# Reading a nanobody interface, mutation by mutation

The target is a KTSC domain-containing protein from Bacillota.

Target sequence: MKKIIGNLLYDTEKAEKIYSYRSKRKTGSFGAVNFYSWFDIDVYKTKKDNYFIYGCPSDEYKYSLKPFIEEFSEPEFKEILKKIDPDRYTEFGFDDIEEA

Starting nanobody, numbered sequentially along the chain: QWQLVESGGGLVQAGGSLRLSCTASGFTLSNLPAGWYRQTAGNEREWVALILFGDSIKYADSVKGRFTISRDNAKNTVYLQMNSLKPEDTAVYYCTAPASTEWGIYKPYWGQGTPVTVSS

Co-folded model of the target and the binder:
Amino acid sequence: MKKIIGNLLYDTEKAEKIYSYRSKRKTGSFGAVNFYSWFDIDVYKTKKDNYFIYGCPSDEYKYSLKPFIEEFSEPEFKEILKKIDPDRYTEFGFDDIEEA
Amino acid sequence: QWQLVESGGGLVQAGGSLRLSCTASGFTLSNLPAGWYRQTAGNEREWVALILFGDSIKYADSVKGRFTISRDNAKNTVYLQMNSLKPEDTAVYYCTAPASTEWGIYKPYWGQGTPVTVSS
């Protein structure tokens, strides 16, 4: 999938998929009721060290949600790893965690 | 190109009934939430009846038991049956659906509105 955001082309076929996770994301609201859906999120890193995510709905067979590409950052990736996969944090080359 | 078109509004005596229709063109309403809001002069739009994901239905307390929302997927249409109408029901009625999807998000689409006047 390709997307242009600002002056940058994000292309899942030209970047490296480095991680995948499921996330429940707000998809809108209607009559003050918030909608959420589960997405399969792939984290990509480009050759220029830019991060982005590709999200695909994972449980929405009867809902017409489209996949998306969204800008992402190394700090955001670090926060995801700390929350859901802390044992693998250093495998991505991150060395900024100290023992308490 | 994508439109919601309301019809069925008008002038009615208190205690009477009206049926509003909302037909979508350019997109399919089936499996989407859809609903009716109303607006009086000088006030914000307020929801009155909603079909949510999974076809659950909500009514505002002020219309519960008098209004019925329904859907006909073959006609791509949502209805609002309004019974036992009161002067307080006088408003412009708007159809809406979270029909546009972009960036993994539903965004609301609105009709132009159909006026309803309930005289005493």

The structures and binding effects described here may be plausible, but all are predictions rather than measurements.

## G35I

Problem: After G35I, does the binder bind the target more or less avidly?

Solution: Less avidly, the prediction suggests. Binder G35, in CDR1, only grazes target F30, and with isoleucine there the binder has no reliably modelled position on the target. Glycine has no side chain, so the spot may lack room for one. The starting design remains the running best.

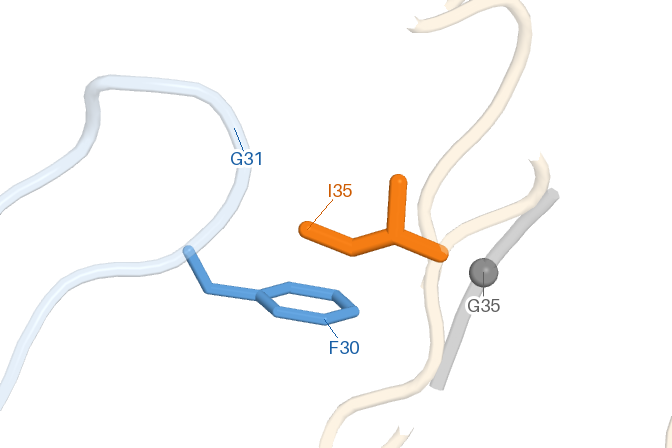
G35I overlaid on the earlier pose near target F30 and G31, with the old residue in gray, the new one in orange and the target's residues in blue. The close-ups each come from a single predicted structure, whose polar contacts are dashed; the text goes by what most predictions agree on, which may be fewer bonds.

## I105T

Problem: Is there any binding benefit from I105T?

Solution: Yes, a large predicted benefit. Both side chains at this CDR3 position rest against target T27. Elsewhere, binder S100 gains contact with target K66, and binder E102 gains a backbone hydrogen bond to target K3. Threonine is branched like isoleucine but smaller and polar, which may let the loop settle more comfortably. I105T is carried forward.

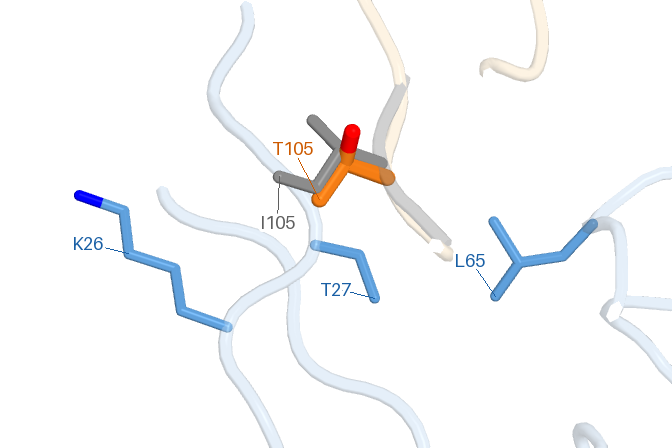
I105T beside target K26, T27 and L65.

## P33Y

Problem: The claim is that the P33Y variant is a better binder than the running best. Agree or disagree?

Solution: Disagree; it is predicted to bind far worse. In CDR1, P33 nestles against target F30 and F35, whereas the tyrosine variant finds no convincing fit. Proline offers a compact nonpolar ring and restrains the backbone, and a large aromatic replacement probably sacrifices both advantages. P33 stays.

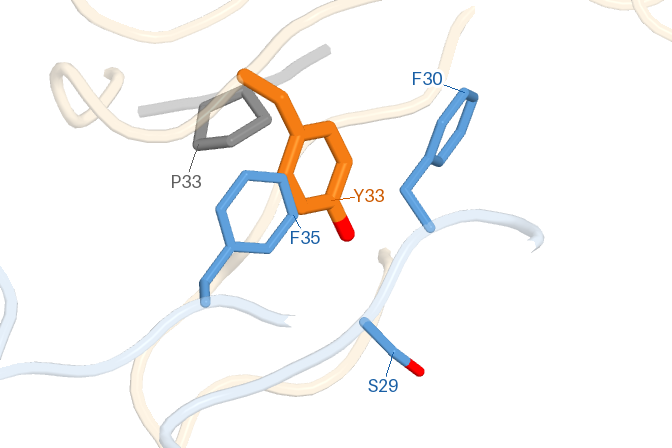
P33Y with target S29, F30 and F35.

## A34M+S100R+W103D

Problem: Does A34M+S100R+W103D strengthen the binder's hold on the target?

Solution: No, predicted binding gets much weaker. In the running best, A34 in CDR1 brushes target F30. In CDR3, S100 hydrogen-bonds to the backbone of target S64 and touches K66, while W103 lies against target K3 and I5. The variant cannot be placed with confidence. Two side chains grow and a broad aromatic becomes a small acid, but this variant alone cannot apportion the blame. None is kept.

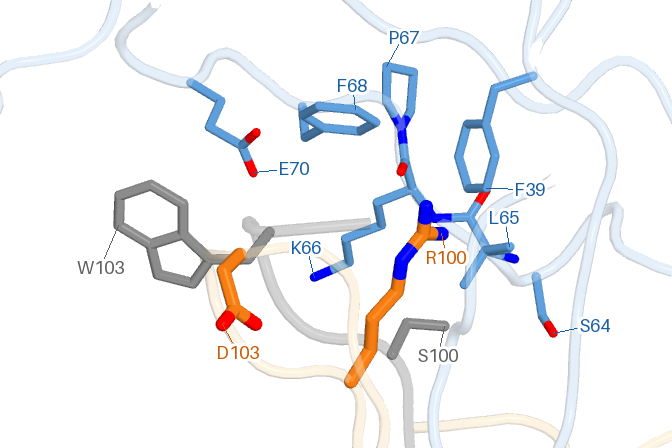
S100R and W103D overlaid on the earlier pose, near target S64, K66 and F68.

## T105L

Problem: True or false: T105L strengthens binding to the target.

Solution: False; modelled binding gets weaker. Leucine still meets target T27, but the contacts with target K66 and K3 that arrived with threonine disappear. Binder W103 also trades target I5 for M1 and F68, and binder S100 leans onto target S64. With both leucine and isoleucine trailing threonine, this position seems to prefer something smaller or more polar. T105 stays.

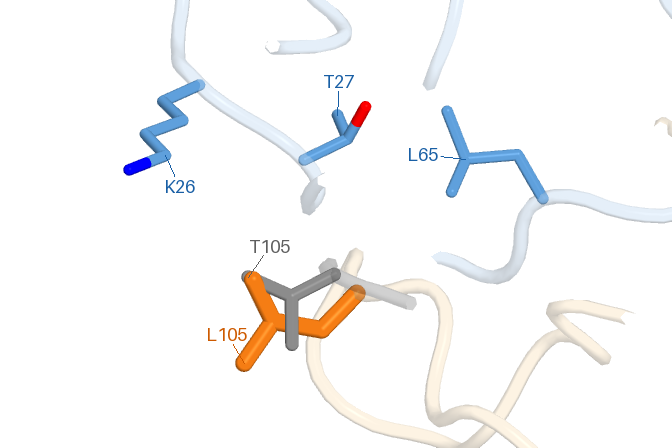
T105L next to target K26, T27 and L65.

## S100R

Problem: With S100R alone, is the target bound more or less avidly?

Solution: Much less avidly, by prediction. The binder's serine hydrogen-bonds to the backbone of target S64 and sits against K66; with arginine, no dependable complex emerges. A long, positive side chain may be crowded here, or repelled by that lysine. This mutation could suffice to explain the result for A34M+S100R+W103D, although that does not clear the other two. S100 is retained.

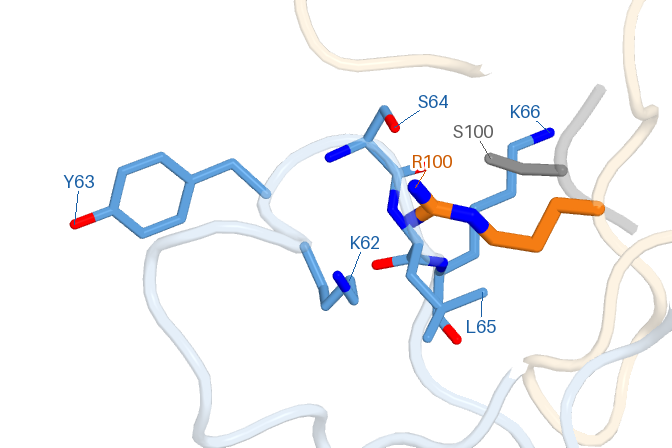
S100R overlaid on the earlier pose, alongside target K62 through K66.

## P33N+A97K+Y106L

Problem: Does any binding benefit come from P33N+A97K+Y106L?

Solution: None. The set is a major predicted liability. Beforehand, binder P33 contacts target F30 and F35, and A97 in CDR3 skims F30. Binder Y106 rests on target T27 and L65 and shares a backbone-to-backbone hydrogen bond with T27. Afterward, the binder's placement is uncertain. Lost ring packing or a new charge near F30 could be responsible, but the effects cannot be separated. The running best stands.

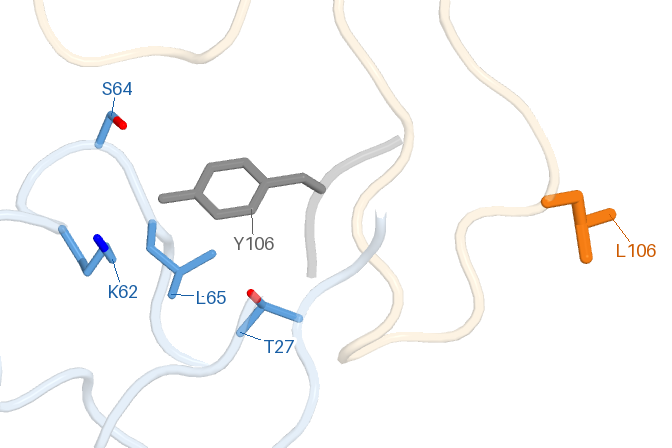
Y106L overlaid on the earlier pose, with target T27, K62, S64 and L65.

## L50E

Problem: The L50E variant is claimed to bind better than the running best. Agree or disagree?

Solution: Disagree; its computed binding is far worse. L50 in CDR2 presses against target F30, while glutamate hardly reaches F30 or G31. Binder S100 also shifts from target K66 to L65. The likely cost is exchanging a hydrophobic contact for a carboxylate, which prefers water to the face of a phenyl ring. L50 stays.

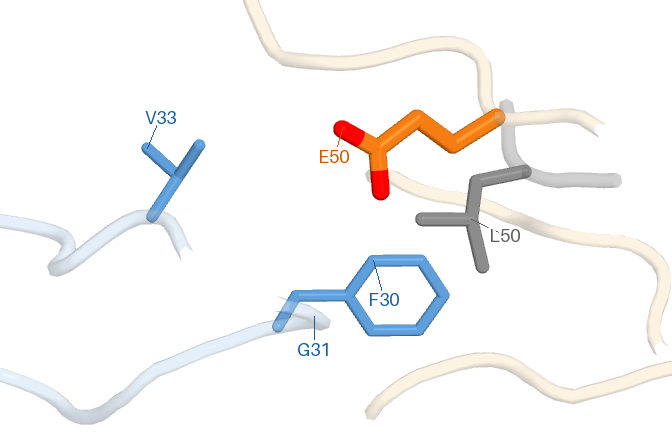
L50E near target F30, G31 and V33.

## P98I

Problem: Does P98I tighten the binder's grip on the target?

Solution: Yes, it strengthens predicted binding. Proline and isoleucine at this CDR3 position both contact target F30, so the contacts alone do not explain the gain. Isoleucine may cover the ring better or free the backbone slightly. P98I joins I105T in the running best.

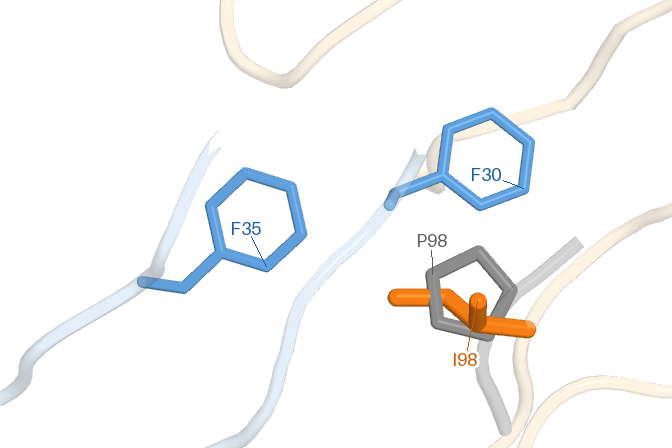
P98I with target F30 and F35.

## P33E+G35I+K58F

Problem: True or false: P33E+G35I+K58F improves binding.

Solution: False; binding is expected to be much weaker. Binder P33 had been seated against target F30 and F35, with G35 just reaching F30 and CDR2's K58 just reaching target V33. The variant yields no trustworthy arrangement. G35I has already fared poorly alone, and an acid beside two phenylalanines plausibly adds to the trouble. The role of K58F is unknown, and all three are dropped.

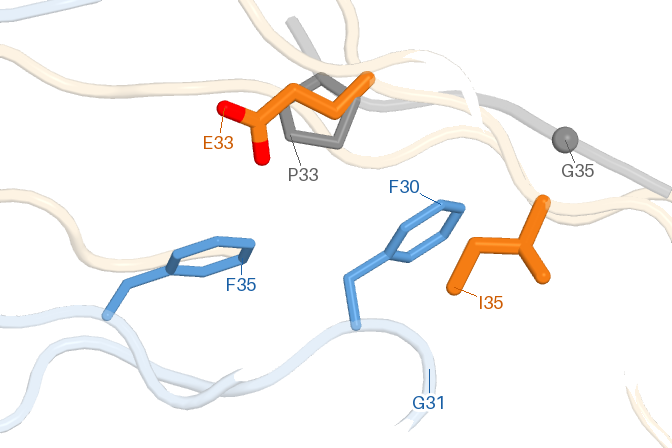
P33E and G35I overlaid on the earlier pose, by target F30, G31 and F35.

## N31G+S100E+W103D

Problem: After N31G+S100E+W103D, does the nanobody bind more or less avidly?

Solution: Far less avidly, as modelled. Each original residue has a job: N31 in CDR1 touches target Y63, S100 bonds to the backbone of target S64, and W103 covers target K3 and I5. With all three replaced, the binding geometry is unresolved. Losing tryptophan's broad surface is a reasonable suspect, though it is not tested alone. The running best is unchanged.

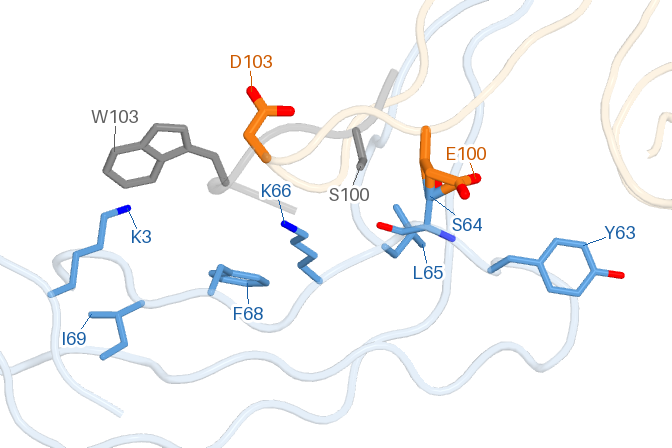
S100E and W103D among target K3, S64, K66 and F68.

## G35V

Problem: Any binding benefit from G35V?

Solution: None; it is predicted to be a serious liability. The binder's glycine lies at the edge of target F30, and valine, like isoleucine before it, leaves the complex poorly defined. Both branch close to the backbone, which suggests that this position cannot accommodate such bulk. G35 stays.

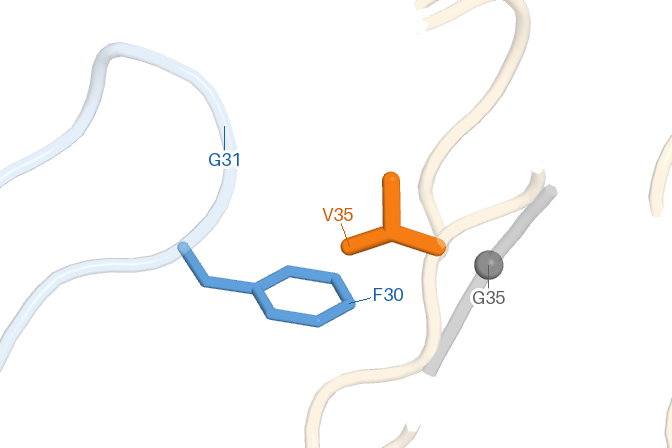
G35V overlaid on the earlier pose, next to target F30 and G31.

## A34V+W103S+Y106W

Problem: Agree or disagree: the A34V+W103S+Y106W variant is a better binder than the running best.

Solution: Disagree; the prediction is weaker binding. Binder V34 grazes target F30 much as alanine does. S103 gives up tryptophan's packing against target K3 and I5 for a faint touch on F68. W106 keeps the contacts with target T27 and L65 and adds S64, but lacks the hydrogen bond that Y106 makes to the backbone of target Y63.

Elsewhere, binder N31 and L32 leave target Y63, and binder E102 loses its bond to target K3. New packing by binder W47, I98 and S100 apparently does not compensate. No single mutation can be blamed, and none is kept.

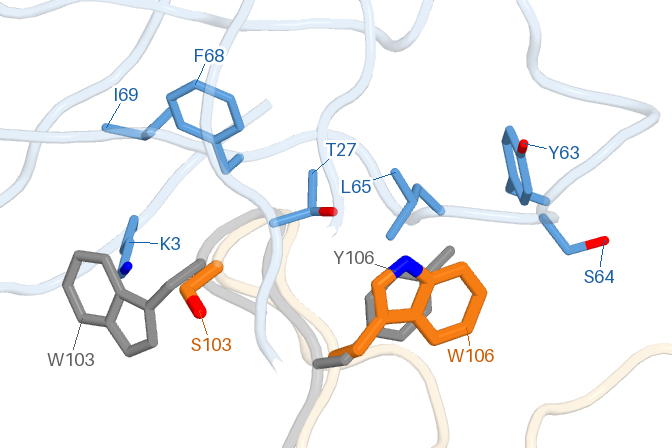
Y106W and W103S with target K3, T27, Y63, L65 and F68.

## E102D+T105N+P108N

Problem: Does E102D+T105N+P108N strengthen how the binder holds onto the target?

Solution: Yes, computed binding is stronger. All three positions are in CDR3. D102 preserves the backbone hydrogen bond to target K3 and adds a salt bridge with target K66. N105 sits against target T27, as threonine did. N108 hydrogen-bonds to the backbone of target S29, where proline had no lasting contact. The new polar links plausibly help, but the credit belongs to the set, and all three are carried forward.

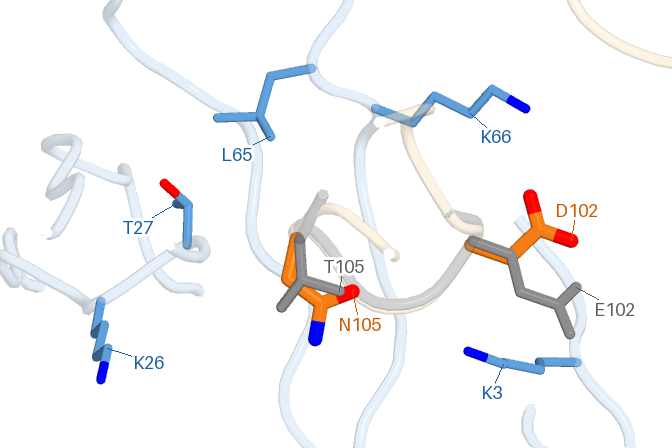
E102D and T105N near target K3, T27 and K66.

## F53V

Problem: True or false: F53V strengthens binding to the target.

Solution: False; predicted binding falls sharply. F53 in CDR2 contacts two target aromatics, F35 and Y63, and the valine variant has no clear docking position. Valine is hydrophobic too, but probably too short to span both rings. F53 stays.

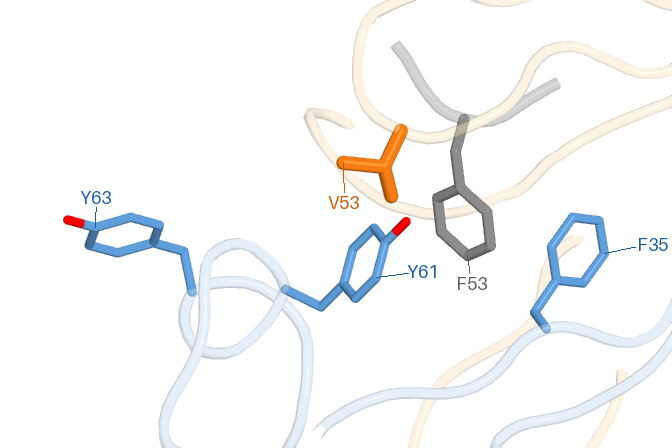
F53V with target F35, Y61 and Y63.

## Y106A

Problem: Does Y106A leave the binder holding the target more or less avidly?

Solution: Far less avidly, according to the prediction. Binder Y106 lies against target T27 and L65 and hydrogen-bonds to the backbones of T27 and Y63. With alanine, no credible bound structure appears. Alanine could in principle keep the backbone pairing with T27, so the missing side chain is the likely cause. Y106 is retained.

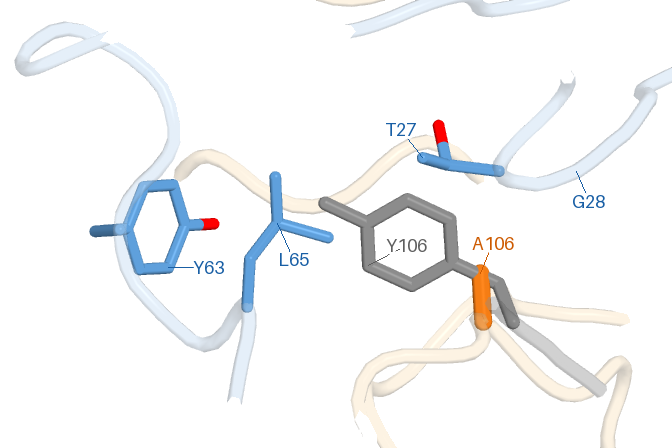
Y106A overlaid on the earlier pose, beside target T27, G28, Y63 and L65.

## L32I

Problem: Does L32I bring any binding benefit?

Solution: None. It is a predicted liability. L32 in CDR1 leans on target Y63 and S64, while isoleucine makes no persistent contact. Framework Y37 gains a hydrogen bond to the backbone of target G31, and binder I98 reaches target F35, seemingly without making up the loss. The two side chains are isomers, so shape probably matters more than size here. L32 stays.

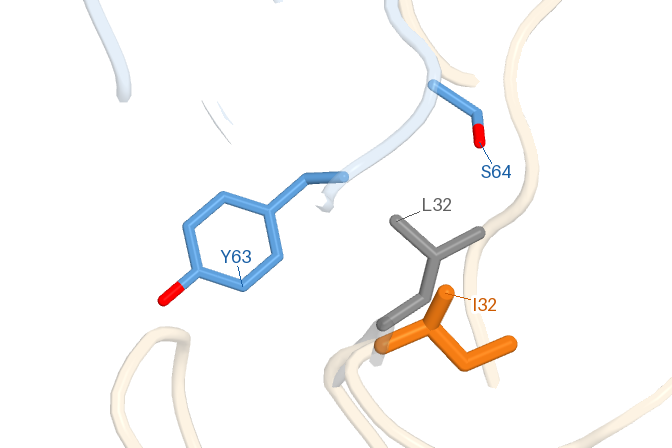
L32I alongside target Y63 and S64.

## I105N+P98I+E102D+P108N

The best design overall carries these mutations relative to the start, with position 105 passing through threonine on its way to asparagine. It is predicted to bind far better than the starting nanobody, and its interface is modelled with confidence.

Final sequence: QWQLVESGGGLVQAGGSLRLSCTASGFTLSNLPAGWYRQTAGNEREWVALILFGDSIKYADSVKGRFTISRDNAKNTVYLQMNSLKPEDTAVYYCTAIASTDWGNYKNYWGQGTPVTVSS

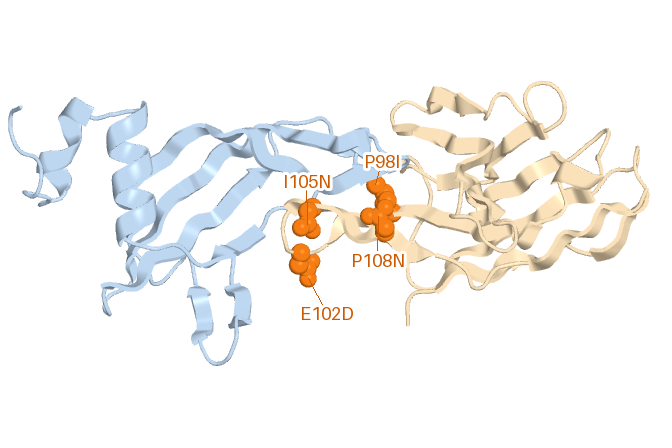
The whole final complex, with the target in pale blue, the binder in pale orange and the side chains that differ from the start as orange spheres.

## What this target wants from a binder

The predictions favor a close hydrophobic fit around target F30, supplied by binder P33, L50, L52, T96 and I98. Next to it, they favor an aromatic at binder position 53 to span target F35 and Y63, and leucine at 32 against target Y63 and S64.

In CDR3, the favored pattern mixes large rings with compact polar residues. Y106 serves target T27, L65 and Y63, S100 bonds to the backbone of target S64, and a small polar residue at 105 rests on target T27. W103 against target K3 and I5, D102 beside target K66 and N108 at target S29 also look useful, though they are changed only in combinations.

The predictions argue against branched bulk at binder position 35, tyrosine at 33, an acid at 50, arginine at 100, leucine or isoleucine at 105, and trimming away the rings at 53 or 106.